# Tuning an antibody against a flavin reductase

The target was a flavin reductase from Micromonosporaceae: MIGPQERWYRHMRRLAQRRYPTGRHLPAYSYSCQTCRDPWPCAPARLALLIGFRGDRVGLMMYLAVHLTRALRAMPDTHPALIAGQILYWVPRRRQ

The starting antibody Fv, numbered sequentially along each chain, was: VH: QVELVQSGAEVKKPGESLKISCKGSGYTFTNHWIGWVRQAPGKGLEWMGEILIKTGVTEYSPSFQGQVTISADKSISTAYLQWSSLKASDTAMYYCARVDGDSNVLKYWGQGTLVTVSS VL: DIALTQPASVSGSPGQSITISCTGTSSDIGGGYHVSWYQQHPGKAPKLMIYEDNKKSSGVSNRFSGSKSGNTASLTISGLQAEDEADYYCSSRDVIFFHFVFGGGTKLTVL

This is the structural model for those sequences.
């Protein structure tokens, strides 16, 4: 039986796999990079995400919002502004 | 000395409720995710879901969403797996395990709780 | 959507080397999802042997090694011993939603 939450998860997984083909710089559960151990998204991951979501900033923000939601709930001892800065607000603005 | 100790074996009838436990010691239990894994007799391992003890935040496998309840009592360092109405197909060994967030593995395992559901 | 396929059984004689395969879908293991391996003796809880494709867990014999090529991970046991007779599970984790998946398991028989 597939509920509304599961259908949404499957949709977001398919979107992410098409836009950010799986690379070596994926997040560990701690939101460090499983490869280089820098805070995720690490520099290589940020570049890959910007390339993969080229022309679709809204899609990128939606994908990162999934991770932000999990990170906020999973890291209660870290200030939310720091988590949001790490996961989501690194994305460049569309100015220029 | 990380240790996960599970509650004892259970023999139940279909339709009965059940809550089994997993008590952690030897570390700060509340800062860790505890996962639940099912193993039906003669079958493989199935991840059921997990809980962050400190916050009560849960994640369920799609196969088990709505079928079980994962909960915790952080004051006694204990995670729970609960059924409101058992079925014969719930007969299995149930393990708890501590998730290692850096390597994404189940590093420390409880001894298991055998649940038998029969008429 | 991640699924892991293992052979149901493998066998070997003492002193031989054996390999257990674990194959995912084309967009999973080959795309960067790490694979771990668990050993389970009858009546006992699983024990983590290998993590992050090829790293040995603490206390694991050098006879155990892991590798990954394409969308297939492999557990190799060299110098096979009677105590290696057990079930072996590969596992991976979806790093978008953090769902764990196990392979179906492989029964290793030491002849």
């Amino acid at each position: 039986m597939i509920g509304p939450q599961e259908r949404w998860y499957r949709h977001m997984r398919r979107l992410a796999q098409r836009r950010y083909p799986t690379g070596r710089h994926l997040p560990a559960y701690s939101y460090s990079c499983q490869t280089c151990r820098d805070p995720w998204p690490c520099a290589p991951a940020r570049l890959a995400l910007l390339i993969g979501f080229r022309g679709d900033r809204v899609g990128l923000m939606m994908y990162l919002a999934v991770h932000l939601t999990r990170a906020l709930r999973a890291m209660p001892d870290t200030h939310p502004a720091l988590i949001a800065g790490q996961i989501l607000y690194w994305v460049p603005r569309r100015r220029q | 000395q990380v240790e996960l100790v599970q509650s004892g074996a259970e023999v139940k009838k279909p339709g009965e409720s059940l809550k089994i436990s997993c008590k952690g010691s030897g570390y700060t239990f509340t800062n860790h995710w505890i996962g639940w894994v099912r193993q039906a007799p003669g079958k493989g391992l199935e991840w059921m879901g997990e809980i962050l003890i400190k916050t009560g935040v849960t994640e369920y496998s799609p196969s088990f969403q709505g079928q079980v309840t994962i909960s915790a009592d952080k004051s006694i360092s204990t995670a729970y797996l609960q059924w409101s109405s058992l079925k014969a197909s719930d007969t299995a060994m149930y393990y708890c395990a501590r998730v290692d967030g850096d390597s994404n593995v189940l590093k420390y395992w409880g001894q298991g709780t055998l649940v038998t559901v029969s008429s | 959507d991640i699924a892991l396929t293992q052979p149901a059984s493998v066998s070997g004689s003492p002193g031989q080397s054996i390999t257990i395969s674990c194959t995912g879908t084309s967009s999973d293991i080959g795309g960067g999802y790490h694979v771990s391996w668990y050993q389970q003796h009858p009546g006992k809880a699983p024990k983590l042997m290998i993590y992050e494709d090829n790293k040995k867990s603490s206390g694991v014999s050098n006879r155990f090694s892991g590798s990954k090529s394409g969308n297939t991970a492999s557990l190799t046991i060299s110098g096979l011993q009677a105590e290696d007779e057990a079930d072996y599970y590969c596992s991976s984790r979806d790093v978008i939603f953090f769902h764990f998946v196990f392979g179906g398991g492989t029964k290793l028989t030491v002849l």

All structures and binding effects described here were predicted, not measured.

## Trial 1: Heavy G101W

Heavy G101, in CDR-H3, formed backbone-to-backbone hydrogen bonds with target Y29 and S30. With G101W in place, the antibody was predicted to bind worse, so the starting design remained the template for further mutations. No reliable pose emerged, but such close backbone pairing may leave little room for tryptophan.

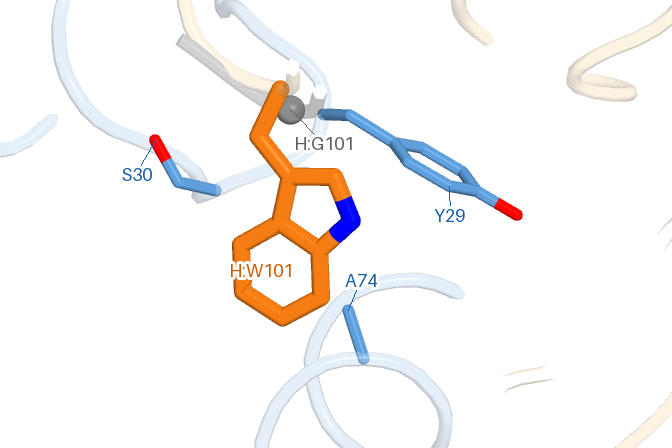
Heavy G101W near target Y29, S30 and A74, with the old side chain gray, the new one orange and target residues blue. The close-ups each come from a single predicted structure, whose polar contacts are dashed; the description keeps to bonds found in a majority of the models.

## Trial 2: Light G32N and F97L

Light G32, in CDR-L1, hydrogen-bonded through its backbone to target Q34, while light F97, in CDR-L3, rested against target Y9, V66 and R70. Predicted binding strength fell for this variant. Its placement was uncertain, and neither mutation could be blamed alone.

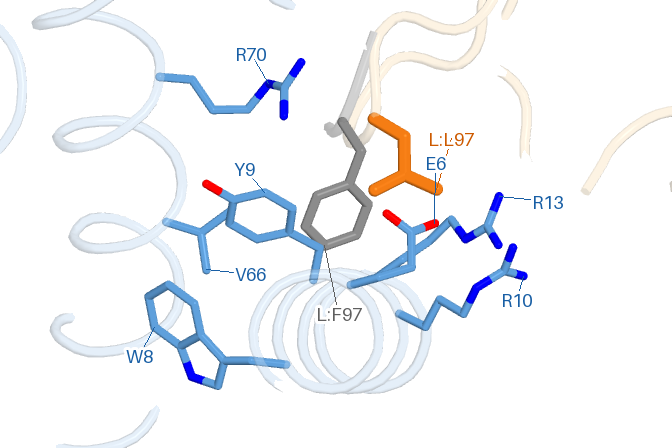
Light F97L near target Y9, V66 and R70.

## Trial 3: Light G32Y

Light G32Y alone replaced the glycine whose backbone bonded to target Q34. On this prediction, binding would be weaker. The model settled on no clear pose; the loop may need glycine's small size or flexibility.

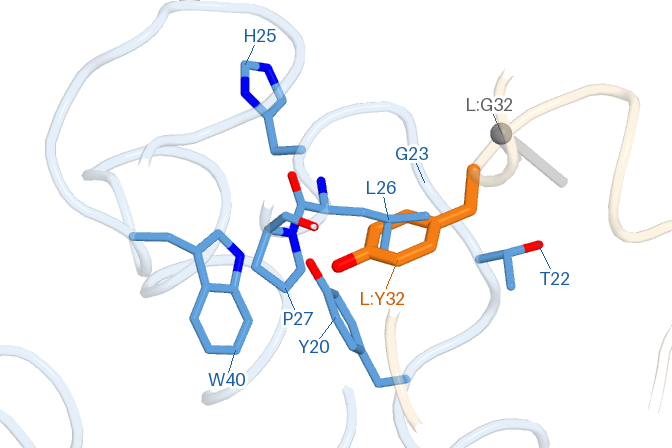
Light G32Y, overlaid on the template's pose, near target T22, G23 and L26.

## Trial 4: Heavy D102F and light F97W

Heavy D102, in CDR-H3, hydrogen-bonded to target S30 and, through its backbone, R37. Light F97 lay against target Y9, V66 and R70. In silico, the pair lowered affinity. New contacts were unresolved, though phenylalanine cannot reproduce aspartate's side-chain hydrogen bond, which may have contributed.

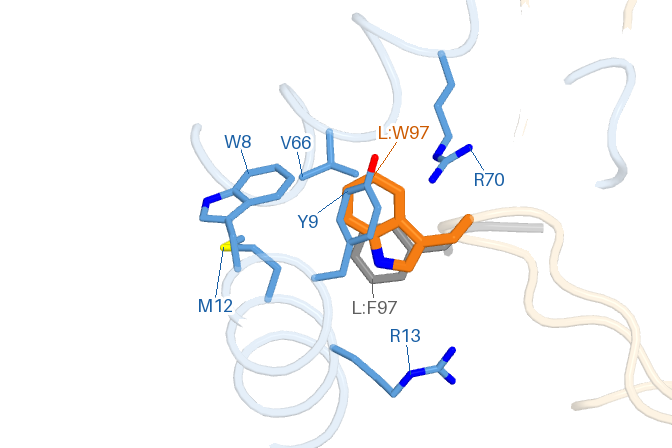
Light F97W, overlaid on the template's pose, near target Y9, V66 and R70.

## Trial 5: Heavy T55F and light E52Q

Heavy T55, in CDR-H2, touched target P76, and light E52, in CDR-L2, formed a salt bridge with target R37. With both mutations, the antibody was expected to bind worse. No dependable pose showed why, but either the lost charge or the added bulk could have mattered.

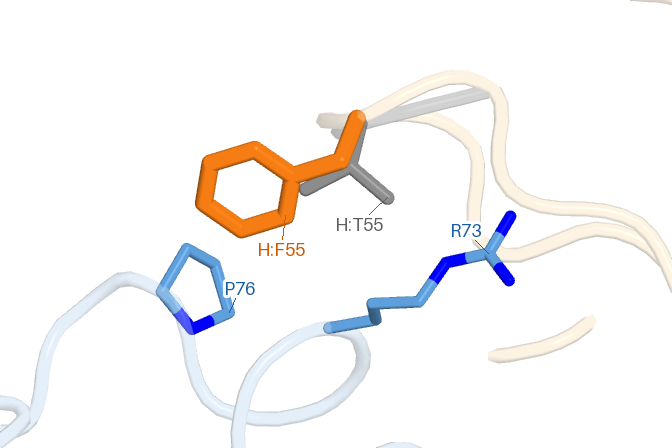
Heavy T55F, overlaid on the template's pose, near target R73 and P76.

## Trial 6: Light G32I

Light G32I put a branched hydrocarbon side chain at the backbone contact with target Q34. Computed binding strength shrank, and the pose was uncertain. As tyrosine had also fared poorly, losing glycine itself seemed the likely problem.

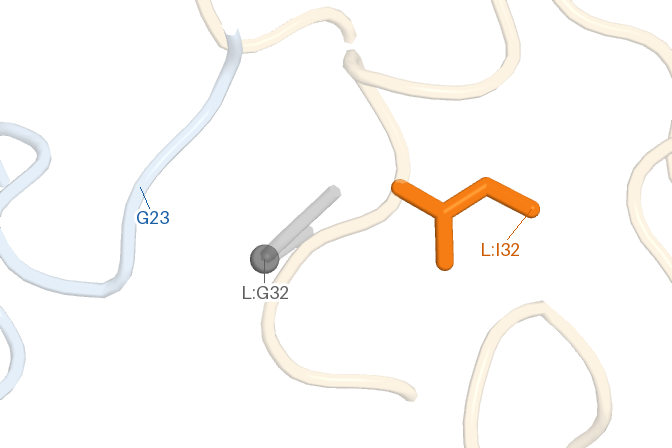
Light G32I, overlaid on the template's pose, near target G23.

## Trial 7: Heavy N104Y and light E52W

Heavy N104, in CDR-H3, hydrogen-bonded to the backbone of target Y29, while light E52 paired with target R37. These mutations were predicted to weaken binding. The complex could not be placed reliably, but large aromatics may be poor substitutes for such polar contacts.

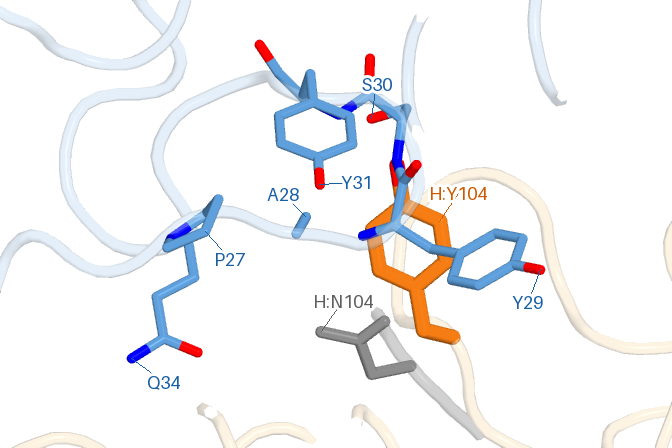
Heavy N104Y, overlaid on the template's pose, near target P27, A28 and Y29.

## Trial 8: Heavy G101Y and light F97Y

Heavy G101 paired with the backbone of target Y29 and S30, and light F97 contacted target Y9, V66 and R70. Tyrosine at both positions reduced modelled affinity and left the pose unclear. Crowding at heavy 101 would fit trial 1, although the new hydroxyl at light 97 could also have contributed.

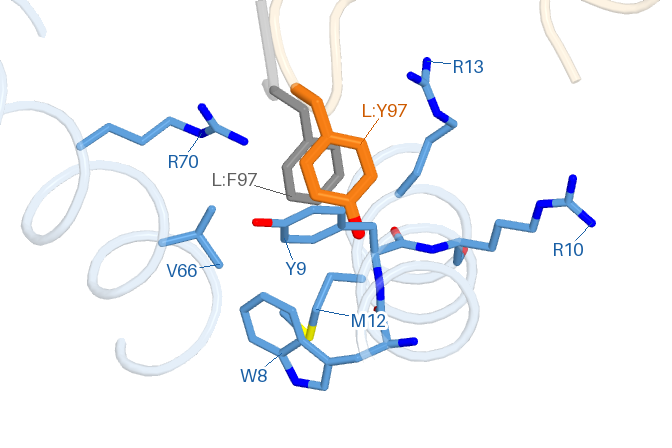
Light F97Y, overlaid on the template's pose, near target Y9, V66 and R70.

## Trial 9: Light G31D

The backbone of light G31, in CDR-L1, hydrogen-bonded to target T22 and G23. With aspartate there, the antibody was predicted to bind less well. No trustworthy pose emerged; adding a charged side chain may have disturbed the loop's shape.

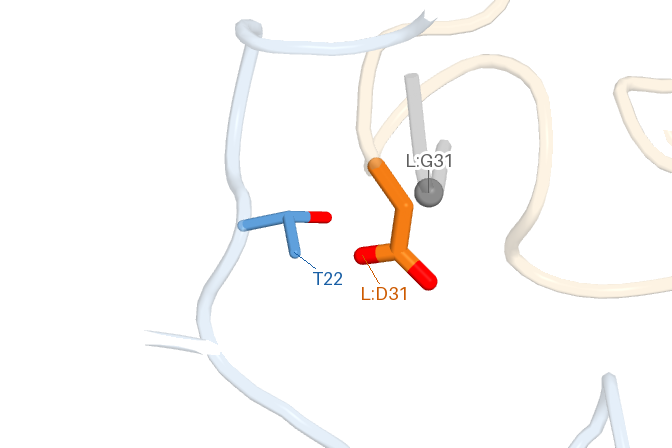
Light G31D near target T22.

## Trial 10: Light Y33F and F98W

Light Y33, in CDR-L1, leaned on target L26, while light F98, in CDR-L3, nestled among target A28, Y29, Y31 and R70. Predicted binding strength dropped, and the starting design was still the template. Without a reliable pose or separate variants, the missing hydroxyl and the larger ring could not be disentangled.

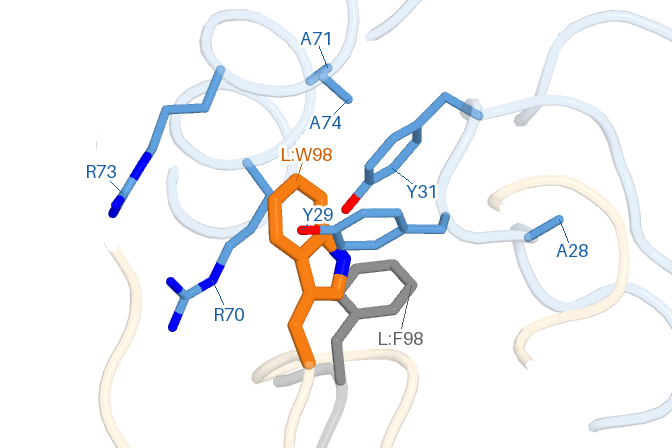
Light F98W near target A28, Y29, Y31 and R70.

## Trial 11: Light I96F and F97L

In CDR-L3, light I96 touched target Y63, and light F97 touched target Y9, V66 and R70. On this prediction, the pair would strengthen binding, and it became the template.

Light F96 now lay against target R13, while light L97 only grazed R70. The pose shifted: heavy E50 and V99 gained packing against target Y29, and heavy G101 added a backbone hydrogen bond to target S30. Heavy P62 lost target E6, and light G31 lost target T22 and G23. The benefit may have come from this repositioning more than from either side chain.

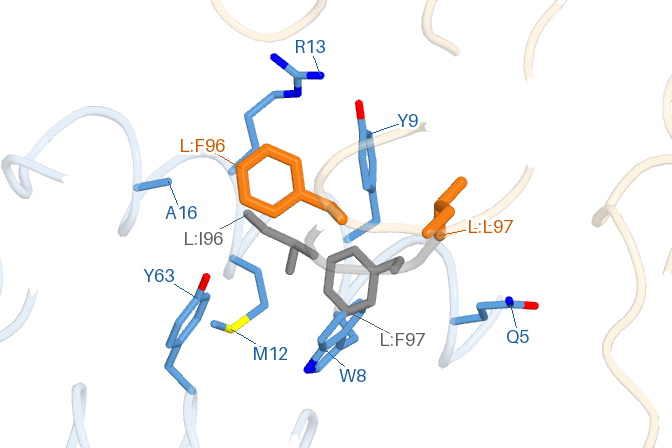
Light I96F and F97L near target Y9, R13 and Y63.

## Trial 12: Light G32Y

In the new template, light G32 still made its backbone hydrogen bond to target Q34. In silico, G32Y lowered affinity sharply. There was no credible pose, again suggesting a need for glycine here.

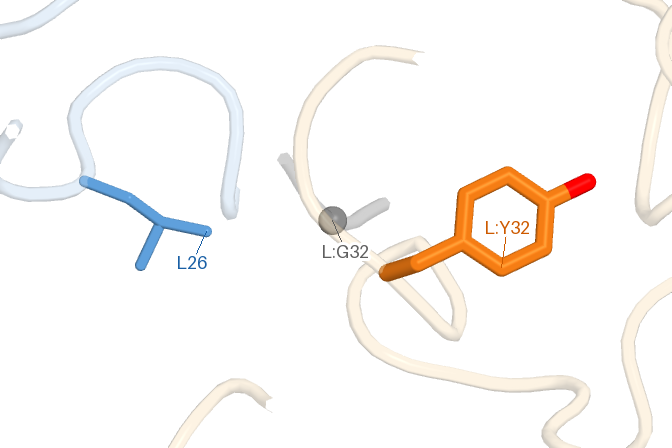
Light G32Y near target L26.

## Trial 13: Heavy G101W and N104P

Heavy G101 paired with the backbone of target Y29 and S30. Heavy N104 touched target A28 and Y29 and hydrogen-bonded to the latter's backbone. With both replaced, the antibody was expected to bind far worse. The pose was unresolved, but tryptophan's bulk and proline's rigidity could each distort CDR-H3.

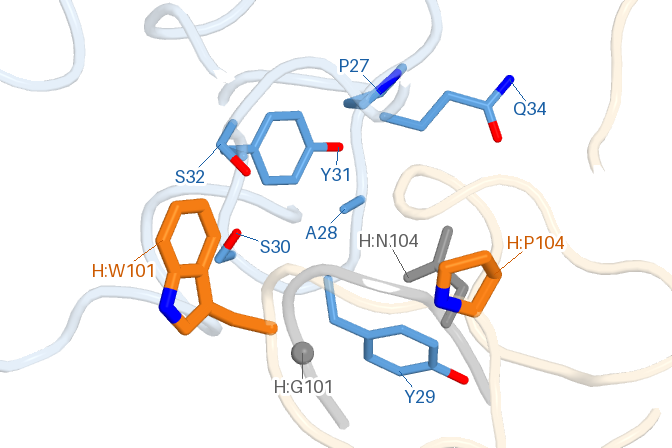
Heavy G101W and N104P, overlaid on the template's pose, near target A28, Y29 and S30.

## Trial 14: Light H99R

Light H99, in CDR-L3, had no consistent contact with the target. For the H99R variant, predicted binding strength grew, and the mutation joined the template.

The longer, positive side chain formed a salt bridge with target E6, which probably outweighed repulsion from nearby target R10. Light S27 and D94 gained contacts with target R13, while light Y33 and R93 lost hydrogen bonds to target P27, and light H34 lost its bond to target Q34.

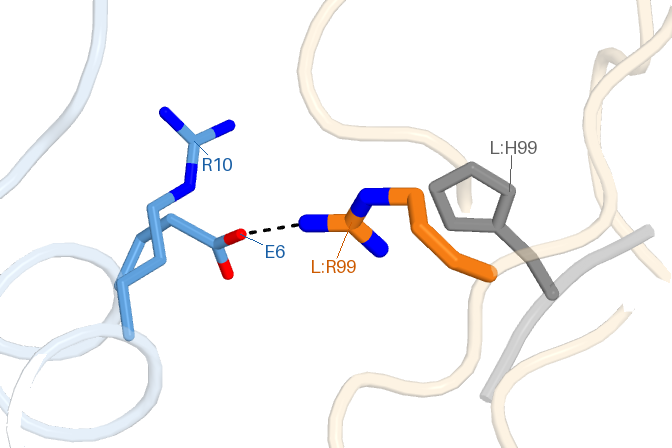
Light H99R near target E6 and R10.

## Trial 15: Light F96L and L97N

In this template, light F96 sat among target Y9, M12, R13, Y63, V66 and H67, its backbone bonded to R70. Light L97 contacted target Y9, R10 and R13. The pair was predicted to make binding much weaker and was dropped.

Light L96 touched only target Y9, while light N97 contacted and hydrogen-bonded to target E6. Neighboring light D94 and V95 also lost packing. The new polar contact apparently could not repay the loss of hydrophobic coverage.

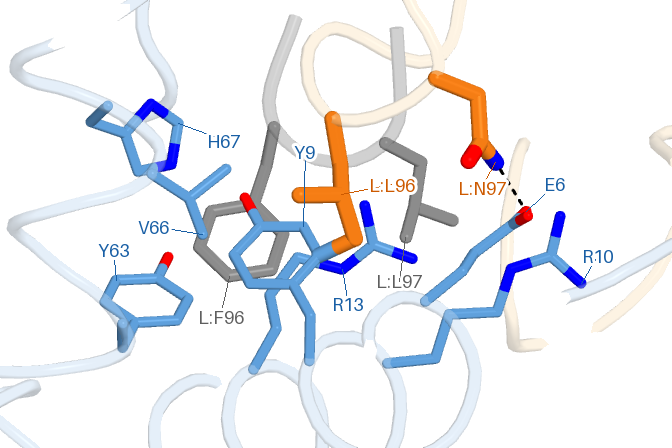
Light F96L and L97N near target E6, Y9, R13 and Y63.

## Trial 16: Light D28N and Y33W

In CDR-L1, light D28 just brushed target R13, and light Y33 rested on target R13 and L26. Computed affinity declined, leaving the template unchanged.

Light N28 made no lasting contact, and light W33 lay against target L26 and P27. Heavy N31 gained a hydrogen bond to target D77, but target R10 lost its salt bridge with light D1 and its packing with light L97. Those losses may have tipped the balance.

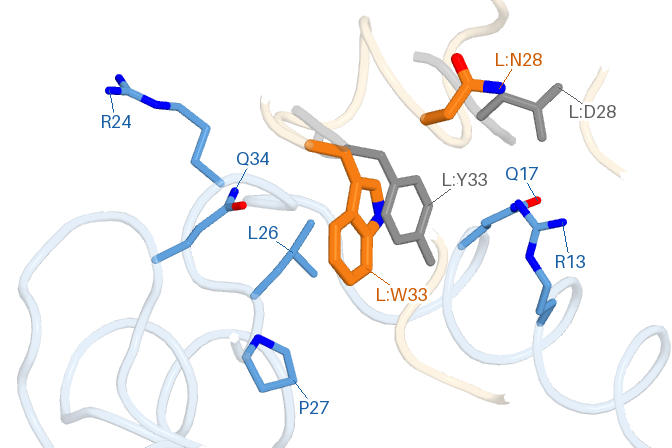
Light D28N and Y33W near target R13, L26 and P27.

## Trial 17: Light F98Y

Light F98 pressed against target Y29 and R70. With F98Y in place, the antibody was predicted to bind about the same, and the template kept phenylalanine. Tyrosine retained those contacts and also reached target R73, suggesting that the shared ring mattered more than the hydroxyl.

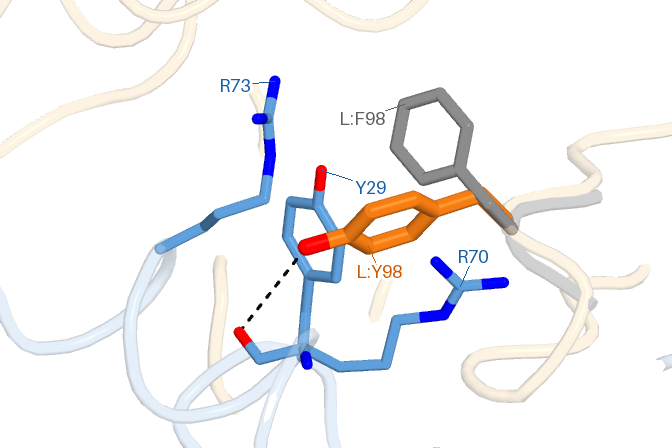
Light F98Y near target Y29, R70 and R73.

## Trial 18: Light H34Y and F96I

Light H34, in CDR-L1, touched target Q34. Light F96 contacted target Y9, M12, R13, Y63, V66 and H67, and bonded through its backbone to R70. Predicted binding strength rose greatly, and both mutations were kept.

Light Y34 stayed against target Q34 and added a hydrogen bond to T35, while light I96 touched just target R13 and Y63. Target R70 gained packing with heavy W33 and a salt bridge with heavy E50, and heavy N104 settled against target Y29. Heavy D102 lost its bond to target S32, and light V95 lost target A28 and Y31. Tyrosine's longer reach and a closer heavy-chain fit may both have helped, but neither mutation was tested alone.

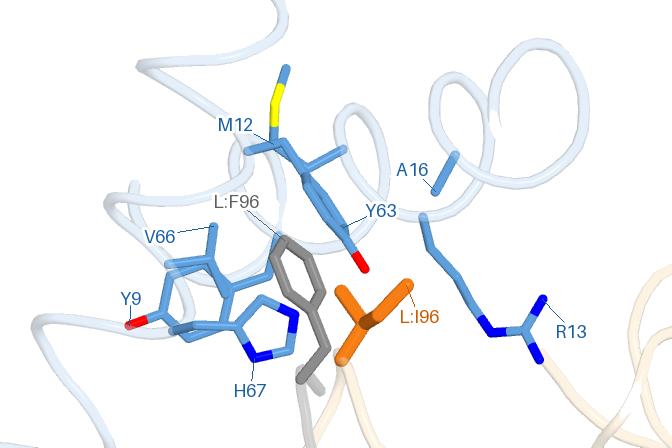
Light F96I near target Y9, R13 and Y63.

## What the target wants from a binder

The best design came from trial 18 and was predicted to bind far better than the start. It carried light H34Y, F97L and H99R, with light 96 back at isoleucine: VH: QVELVQSGAEVKKPGESLKISCKGSGYTFTNHWIGWVRQAPGKGLEWMGEILIKTGVTEYSPSFQGQVTISADKSISTAYLQWSSLKASDTAMYYCARVDGDSNVLKYWGQGTLVTVSS VL: DIALTQPASVSGSPGQSITISCTGTSSDIGGGYYVSWYQQHPGKAPKLMIYEDNKKSSGVSNRFSGSKSGNTASLTISGLQAEDEADYYCSSRDVILFRFVFGGGTKLTVL

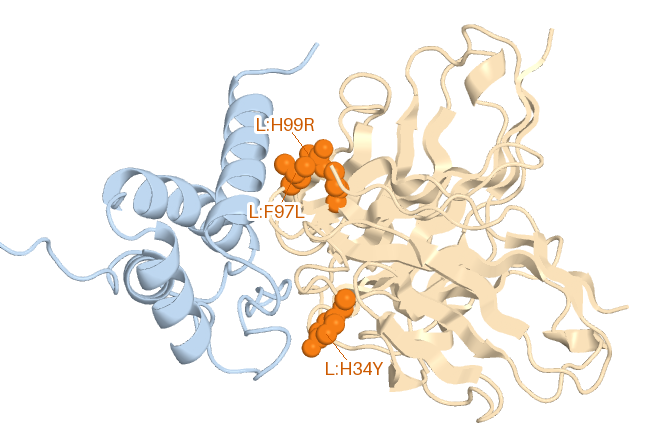
The final complex, with the target pale blue, the antibody pale orange and side chains that differ from the start as orange spheres.

The predictions favored keeping the heavy chain's grip around target Y29: aromatic W33, tiny G101 for backbone pairing, and polar D102 and N104. Acidic heavy E50 and E59 and light E52 matched target R70, R73 and R37, while basic heavy K54 matched target D77.

On the light chain, they favored hydrophobic residues at 96 and 97 against the target helices bearing Y9, R13 and Y63, phenylalanine or tyrosine at 98, and arginine at 99 to reach target E6. Tyrosine at light 34, bonded to target T35, was favored in combination with light I96.

They argued against replacing light G32, putting aspartate at light 31 or adding bulk at heavy 101. Less certainly, because those mutations came in pairs, they also disfavored trading polar contacts for large aromatics or making light 97 polar.